Mutating a minibinder against a Leptospira DUF1285 protein

The target is a DUF1285 domain-containing protein from Leptospira.

Target sequence: MSDPRKFDSEIIIDAHDRWIFRETEITQEDILKYFRANLHQNEKGVYIENVFGELRENGYLTLNGYPCHITKVISDNSELKFYANDGKIFPFSTIAIYQTDNGNLIGINPIQDKIKYRFNWNAATDFAEFFVEEGEKSFLKVGNLHMEIPIYSETIEVPLPKDYI

Starting minibinder: MDEEYKEELEKLAEEYANADDLDPEEFLEDLEKLKKALAKDPETLEAFAPDPTAILIAIQELREEKQ

Folding the sequences together gives this model.
Amino acid sequence: MSDPRKFDSEIIIDAHDRWIFRETEITQEDILKYFRANLHQNEKGVYIENVFGELRENGYLTLNGYPCHITKVISDNSELKFYANDGKIFPFSTIAIYQTDNGNLIGINPIQDKIKYRFNWNAATDFAEFFVEEGEKSFLKVGNLHMEIPIYSETIEVPLPKDYI
Amino acid sequence: MDEEYKEELEKLAEEYANADDLDPEEFLEDLEKLKKALAKDPETLEAFAPDPTAILIAIQELREEKQ
Repeated sequence: MSDPRKFDSEIIIDAHDRWIFRETEITQEDILKYFRANLHQNEKGVYIENVFGELRENGYLTLNGYPCHITKVISDNSELKFYANDGKIFPFSTIAIYQTDNGNLIGINPIQDKIKYRFNWNAATDFAEFFVEEGEKSFLKVGNLHMEIPIYSETIEVPLPKDYI
Repeated sequence: MDEEYKEELEKLAEEYANADDLDPEEFLEDLEKLKKALAKDPETLEAFAPDPTAILIAIQELREEKQ
């Protein structure tokens, strides 16, 4: 895929993960699911790709929050799977799980690491069932996994590319 | 925007605003068919590249008015 045809999608993801287009919040879940499923990244930033027939409209977003959420965590045959509201399912081996300084749980796909996932309450509750306390520490224990969840301290924001500002 | 295209686009948007379920992929496919049916050449077709985000949000607002 080449660079997006349109330089600014005019979509902003705010600090509360709301999708704002030209001062209007995008609220229809079917539309949100479609947009989330069509997020992509390149070295310049994060963009939406709309494909209809021979036409393609791509536009960069401003991310001040999390565009996607992890909504459910299930153990299947002692392997964790993380379900997201972009329609993706991540086995534990394909997504890096962190906690942030302010207490959020997040997931990062290392292949598309600009597109980050915040756990919603349900997913955080699901995930908590797999932790055990050992002394003063809490460990994820599922199948052969026995590990602490690392801290993520880097920024989560993704600005528009400089060429488009 | 061609007046004929604008009229047909408004009809299509109203159809999806009134649907029980909104399917953005189906809407975009119908939009592409409409553009092909009305465009006379490839340059016109490309010049009629609408902002599908803007149209989808217009549909959202119409659906919210009816709810």

All structures and effects here come from a prediction model and may differ from real binding.

Round 1 tries P24->K/D51->K, which underperforms the starting design in silico. Binder P24 originally rests against the target's D30, I31 and Y34, while binder D51 forms a salt bridge with target R22, near the acidic E10 and E57. The mutant has no reliable placement. Lysine might suit those acids, but it would also turn the attraction to R22 into repulsion.

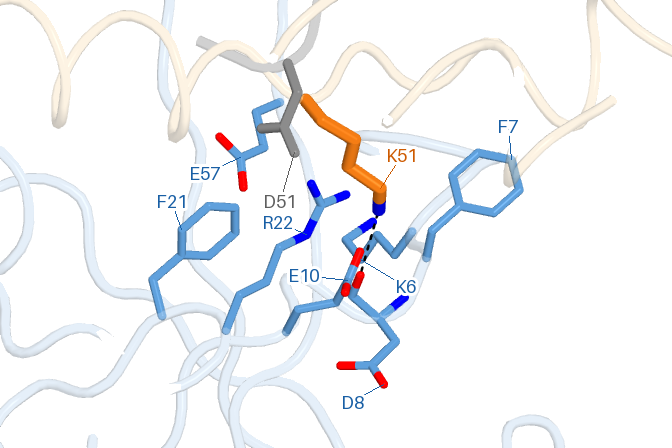
D51->K near target E10, R22 and E57, with the old side chain gray, the new one orange and target residues blue. Throughout, dashed lines are the polar contacts of just the one model drawn; some don't hold up in repeat predictions, and the text doesn't count them.

In round 2, D51->K/I57->F is predicted to bind more weakly, again without a dependable pose. Binder I57, in helix 4, lies against the target's F21, T24 and I26, where a rigid ring may be too bulky. The recurring K51 is also a suspect, though neither round isolates it.

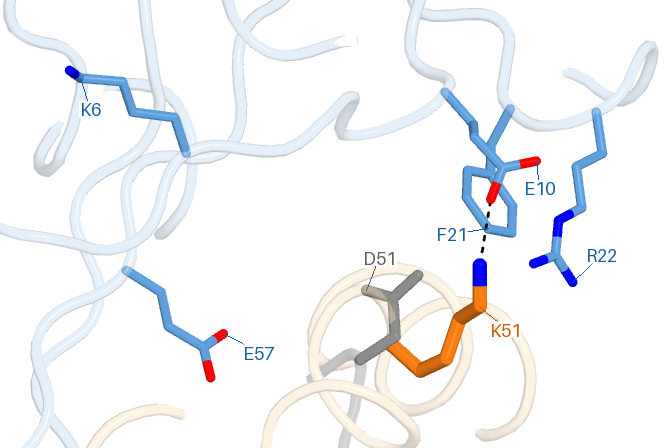
D51->K beside target E10, F21, R22 and E57.

Round 3, T53->I/E64->N, outperforms the start in silico and becomes the baseline. Binder I53 keeps threonine's contacts with target I11, F21 and F35 and adds S9. Replacing a hydroxyl with hydrocarbon plausibly suits this greasy patch. Binder position 64 also switches its hydrogen bond from target T27 to Q28, so either mutation could contribute.

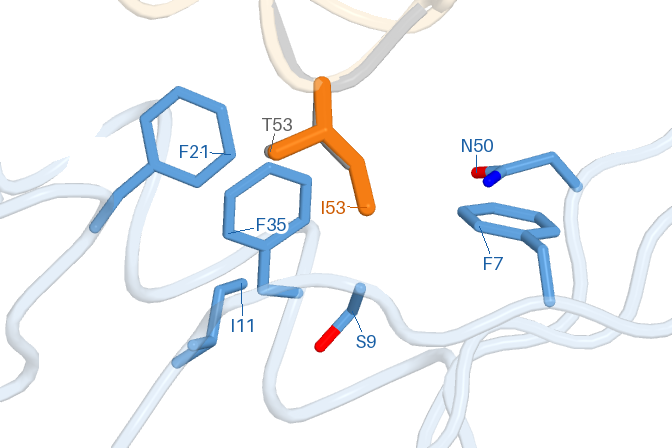
T53->I among target S9, I11, F21 and F35.

For round 4, L22->N/L31->V, predicted affinity is lower. Binder L22 leans on target I31, whereas the polar N22 only grazes D30, probably sacrificing useful nonpolar contact. Binder position 31 has no lasting target contact either way. Elsewhere, gains including a salt bridge from binder R63 to target D30 are offset by losses at target F21 and Q28.

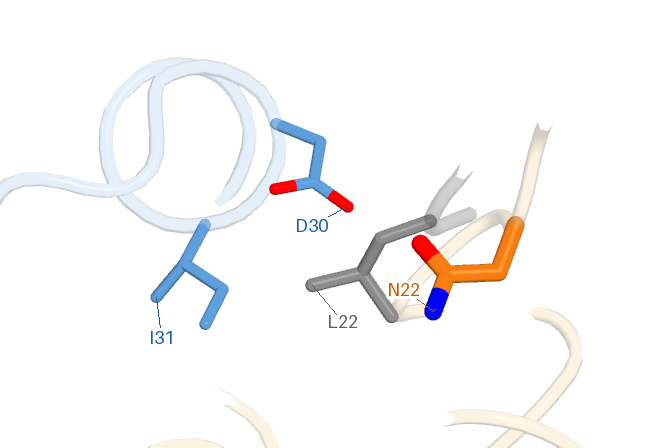
L22->N next to target D30 and I31.

Round 5 brings P42->I/P52->V, which is predicted to destabilize the complex severely. Binder P52 touches target F52, while P42 makes no persistent contact. The model cannot place the mutant with confidence. Valine's branching may fit poorly at 52, or losing P42 may disturb the binder's own shape.

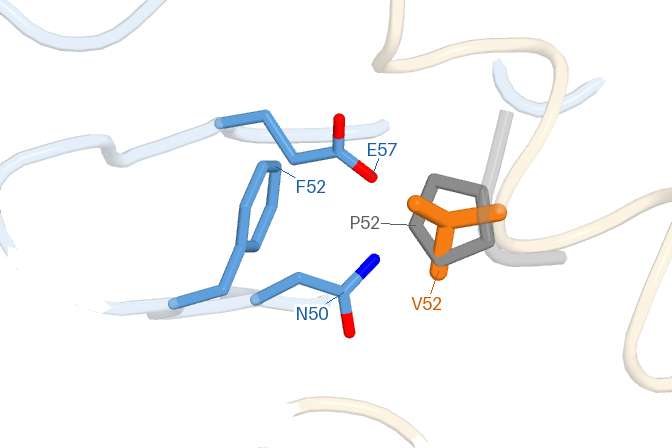
P52->V with target N50, F52 and E57.

L28->K/P50->D, in round 6, is expected to hurt. Binder L28 lies against the target's aromatic Y34 and F52, and P50 brushes target R5 and E57. Neither replacement holds a contact, the binder shifts, and its L22 and P24 lose target I31. A charged lysine is probably a poor substitute for leucine beside those rings.

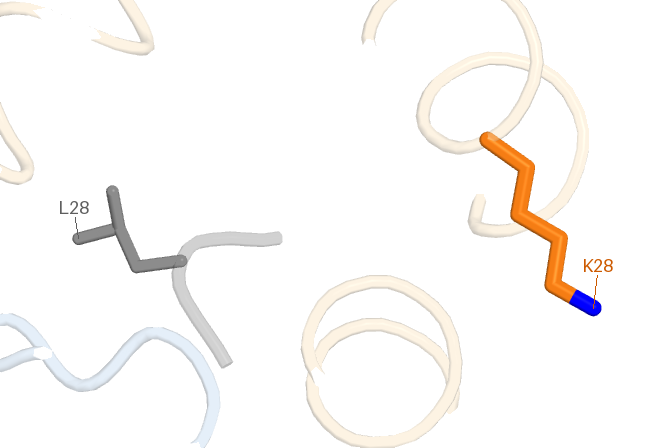
L28->K, with the old binder laid onto the new pose and no target residue close enough to draw.

Round 7 tests L28->V/L56->M, and predicted affinity falls sharply, leaving no trustworthy pose. In the baseline, binder L28 meets target Y34 and F52, and L56 meets target F35. Both replacements are hydrophobic, which suggests that shape matters too: valine is shorter, methionine more flexible.

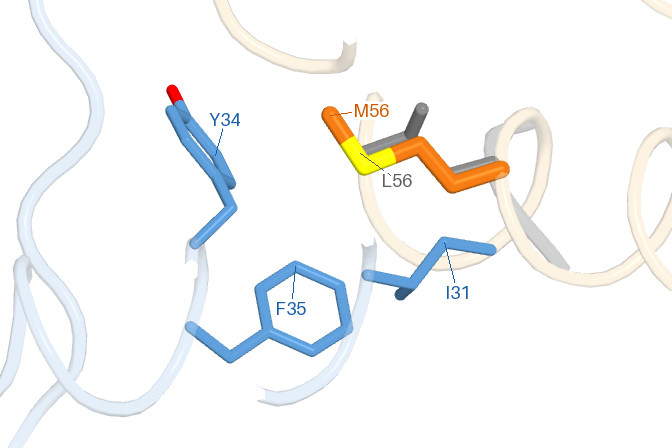
L56->M facing target I31, Y34 and F35.

In round 8, L28->Y/A54->L underperforms heavily in silico. Both mutations add bulk where the binder already touches aromatic rings, position 28 at target Y34 and F52 and position 54 at target F21. Crowding is a reasonable guess, but there is no reliable structure to check.

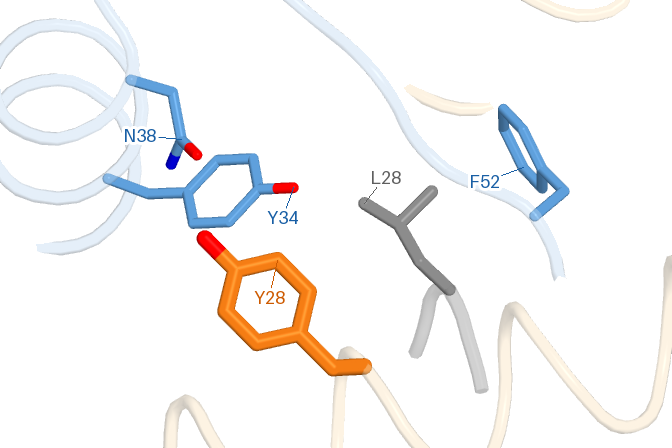
L28->Y near target Y34, N38 and F52, with the variant laid onto the earlier design's pose.

Round 9, P50->V/R63->Q, is predicted to bind more weakly, and its placement is uncertain. Binder P50 only skims target R5 and E57, as R63 does target Q28, so contacts explain little. Proline may help shape the binder loop leading into helix 4.

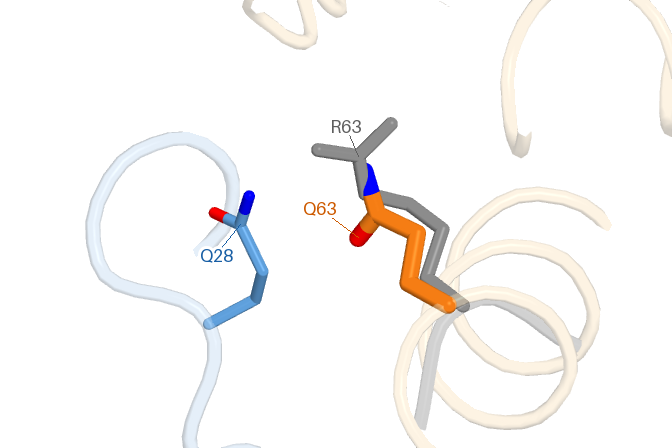
R63->Q beside target Q28.

With L56->I/R63->Y in round 10, the complex is predicted to be far less stable, and no convincing pose emerges. Isoleucine branches closer to the backbone than leucine, which could spoil binder position 56's fit against target F35. Losing R63's marginal contact with target Q28 seems a less likely cause.

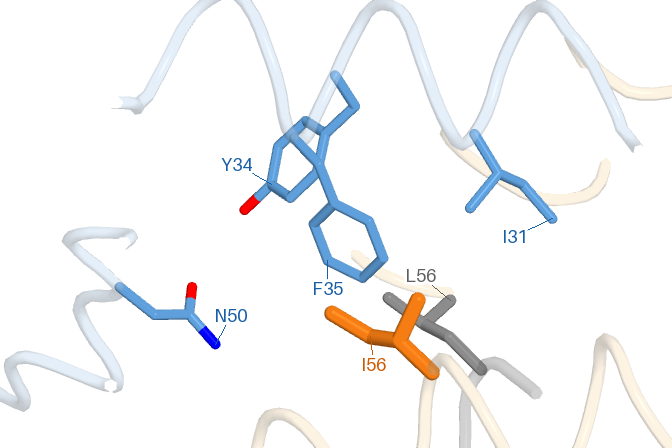
L56->I near target I31, Y34, F35 and N50.

Round 11 pairs L28->I/E61->R and is expected to hurt badly. The baseline's E61 hardly reaches target T24, whereas its L28 engages target Y34 and F52. The mutant's pose is unresolved. Every replacement of L28 so far has lost ground, hinting that leucine's shape matters, although each came with another mutation.

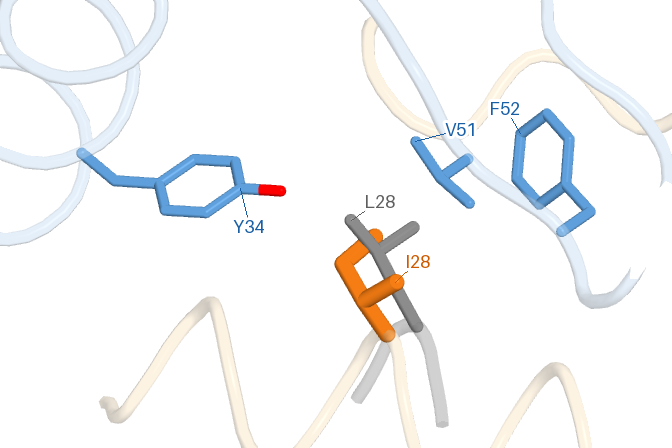
L28->I alongside target Y34, V51 and F52.

Round 12 is L22->M/I53->E, for which predicted affinity is much lower and no pose is dependable. Binder L22 contacts target I31, and I53 nestles among target S9, I11, F21 and F35. Burying a carboxylate in that mostly nonpolar site should be costly, making E53 the likelier cause.

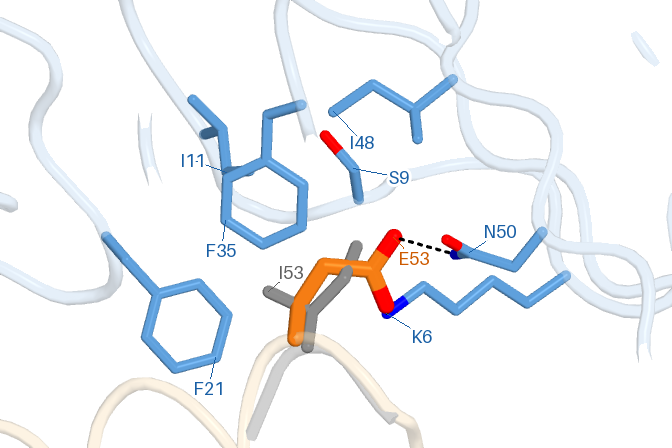
I53->E among target S9, I11, F21, F35 and I48.

In round 13, L31->E/Q60->K is predicted to bind far more weakly, with no settled placement. Binder Q60 hydrogen bonds to the backbone of target E25, T27 and Q28 and lies against I26 and Q28. Its amide both donates and accepts hydrogen bonds, while lysine only donates. Binder L31 has no regular target contact, but a charge there might upset the fold.

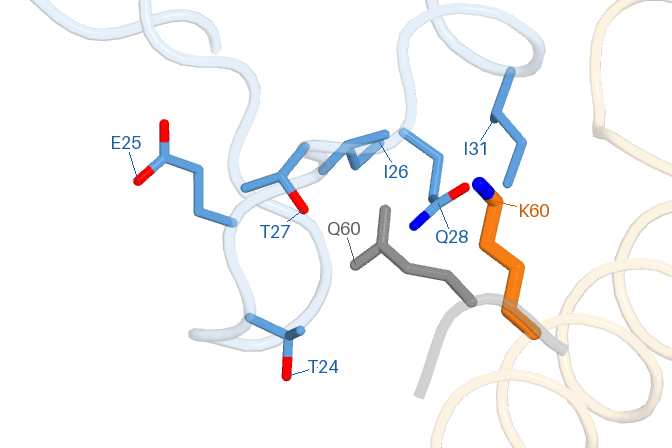
Q60->K by target E25, I26, T27 and Q28, with the variant laid onto the earlier design's pose.

Round 14, E25->K/P52->A, outperforms the baseline in silico by a wide margin and replaces it. Binder A52 keeps the contact with target F52 and adds a backbone hydrogen bond to target E57. Alanine offers the backbone NH that proline lacks, perhaps without the bulk of the valine tried earlier. Binder K25 touches target Y34 less than glutamate did, though its charge may suit this acidic target. Binder E32 and K35 gain contacts at target E54 and L55 respectively, while binder D51 loses its salt bridge. The credit cannot be divided between the mutations.

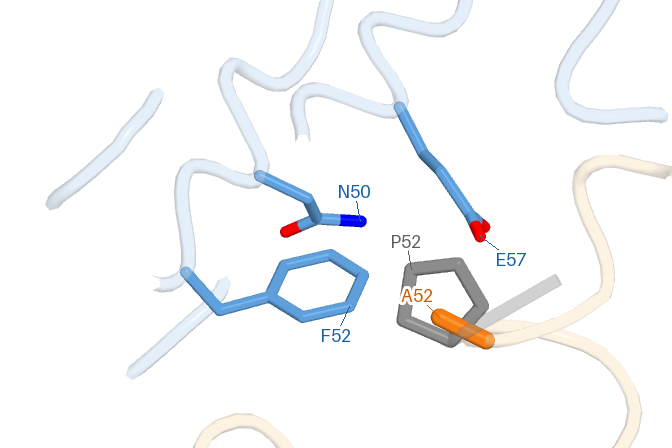
P52->A with target N50, F52 and E57.

L22->V/P24->V, in round 15, is predicted to stabilize the complex and is carried forward. Binder V22 trades target I31 for Q28 and gains a backbone hydrogen bond to D30, while binder V24 covers target I31 and Y34. Compact nonpolar side chains seem to fit this target helix, even though binder D21 now approaches the like-charged D30.

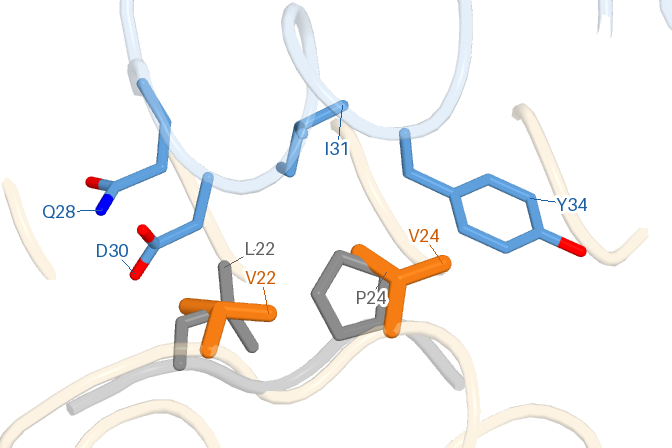
P24->V and L22->V against target Q28, D30, I31 and Y34.

Round 16 tries E32->L/Q60->W, and predicted affinity drops steeply. Binder L32 still touches target F52 and L55 but loses G53 and glutamate's hydrogen bond to the E54 backbone. Binder W60 reaches target Q28, D30 and I31, hydrogen bonding to D30, but gives up glutamine's backbone bonds. The pose shifts, and the new nonpolar contacts apparently cannot replace those polar anchors.

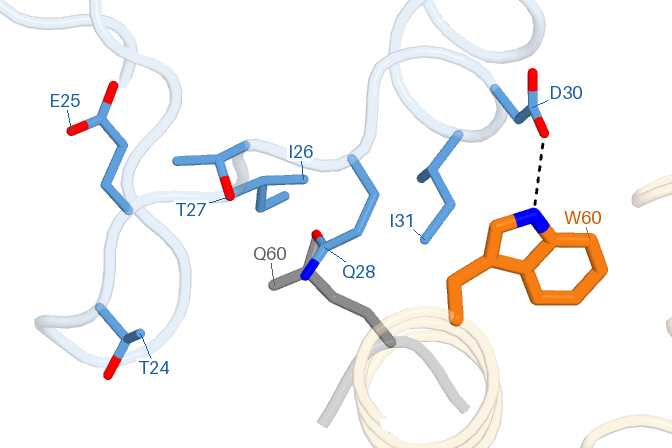
Q60->W near target E25, I26, T27, Q28, D30 and I31.

In round 17, D51->S/I57->V leaves predicted affinity about unchanged, so the baseline stays. Binder S51 touches target F7, where aspartate only grazed E57, and binder V57 retains target F21, T24 and I26. Binder I53 gains target I48, but contacts with target L55 and the salt bridge from binder K35 to target E57 disappear. Gains and losses may simply cancel.

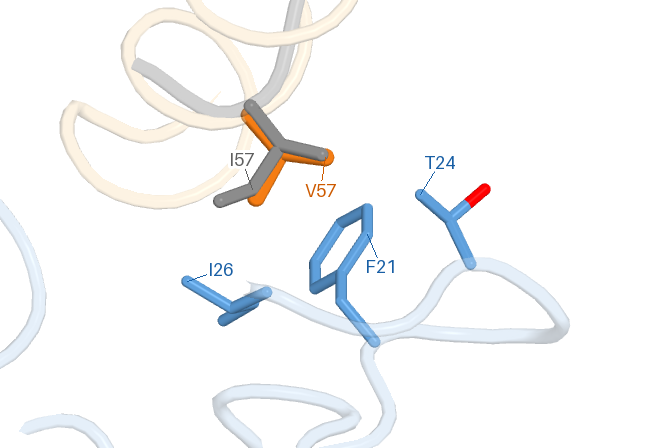
I57->V against target F21, T24 and I26.

Round 18, L31->F/R63->M, is expected to hurt considerably and yields no credible pose. Binder L31 has no stable target contact and R63 merely brushes target Q28, so the interface offers no clear explanation. An effect on the binder's fold is possible.

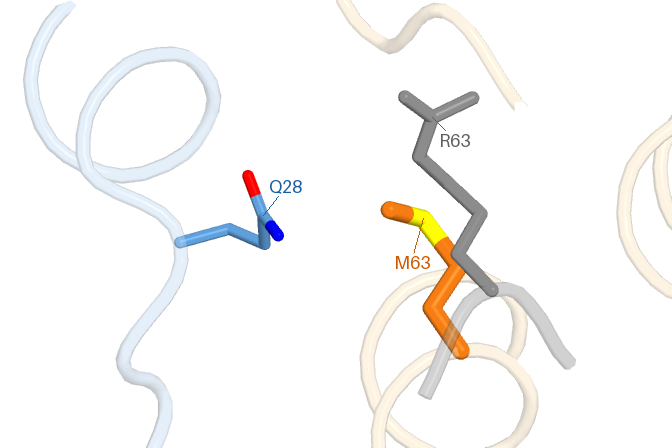
R63->M next to target Q28.

Round 19 tests P42->L/E65->A, which is predicted to bind much more weakly. Neither binder position holds a target contact before or after. Still, binder E32 loses target G53, E54 and L55, while binder F48 and A49 gain target F52 and E57 respectively. The effect looks indirect, perhaps through the shape of helix 3, which contains P42.

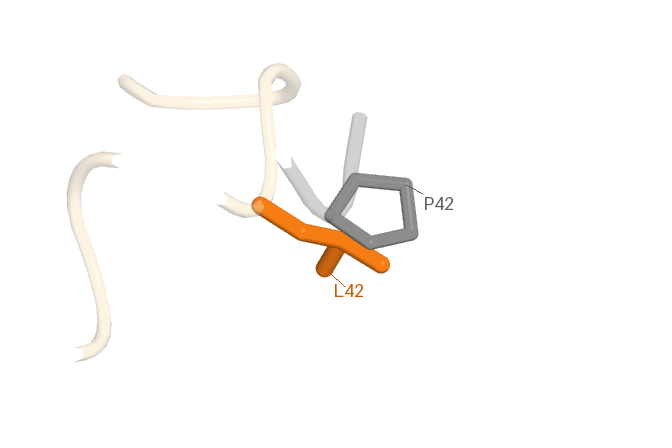
P42->L, with the old binder laid onto the new pose and no target residue near enough to show.

The best design is the round 15 baseline, carrying L22->V/P24->V/E25->K/P52->A/T53->I/E64->N. It has a confidently modelled interface and far outperforms the start in silico.

Final sequence: MDEEYKEELEKLAEEYANADDVDVKEFLEDLEKLKKALAKDPETLEAFAPDAIAILIAIQELRNEKQ

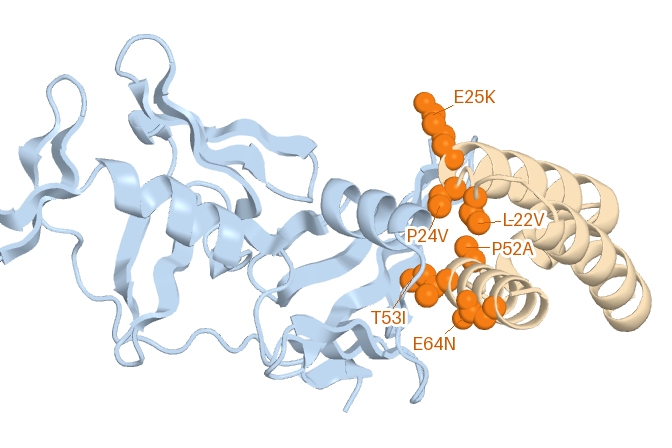
The whole final complex, with the target pale blue, the binder pale orange and side chains that differ from the start as orange spheres.

The predictions favor a well-fitted hydrophobic center. Binder position 53 suits isoleucine against target I11, F21 and F35, flanked by a small A54, leucine at 56 and isoleucine or valine at 57. Binder L28 covers target Y34 and F52, with valines at 22 and 24 along the target's Q28 to Y34 stretch. Around this center, the model prefers binder Q60 and E32 bonding to target backbone, K35 and K36 pairing with target E57 and E54 respectively, and alanine at 52, here alongside K25.

Since every round pairs mutations, these preferences are inferences. The predictions argue against charge at binder positions 28 or 53, extra bulk at 54 or 57, reshaping L28 or L56, and replacing Q60. They also advise caution at binder L31, P42 and R63, where every variant underperforms despite little direct contact with the target.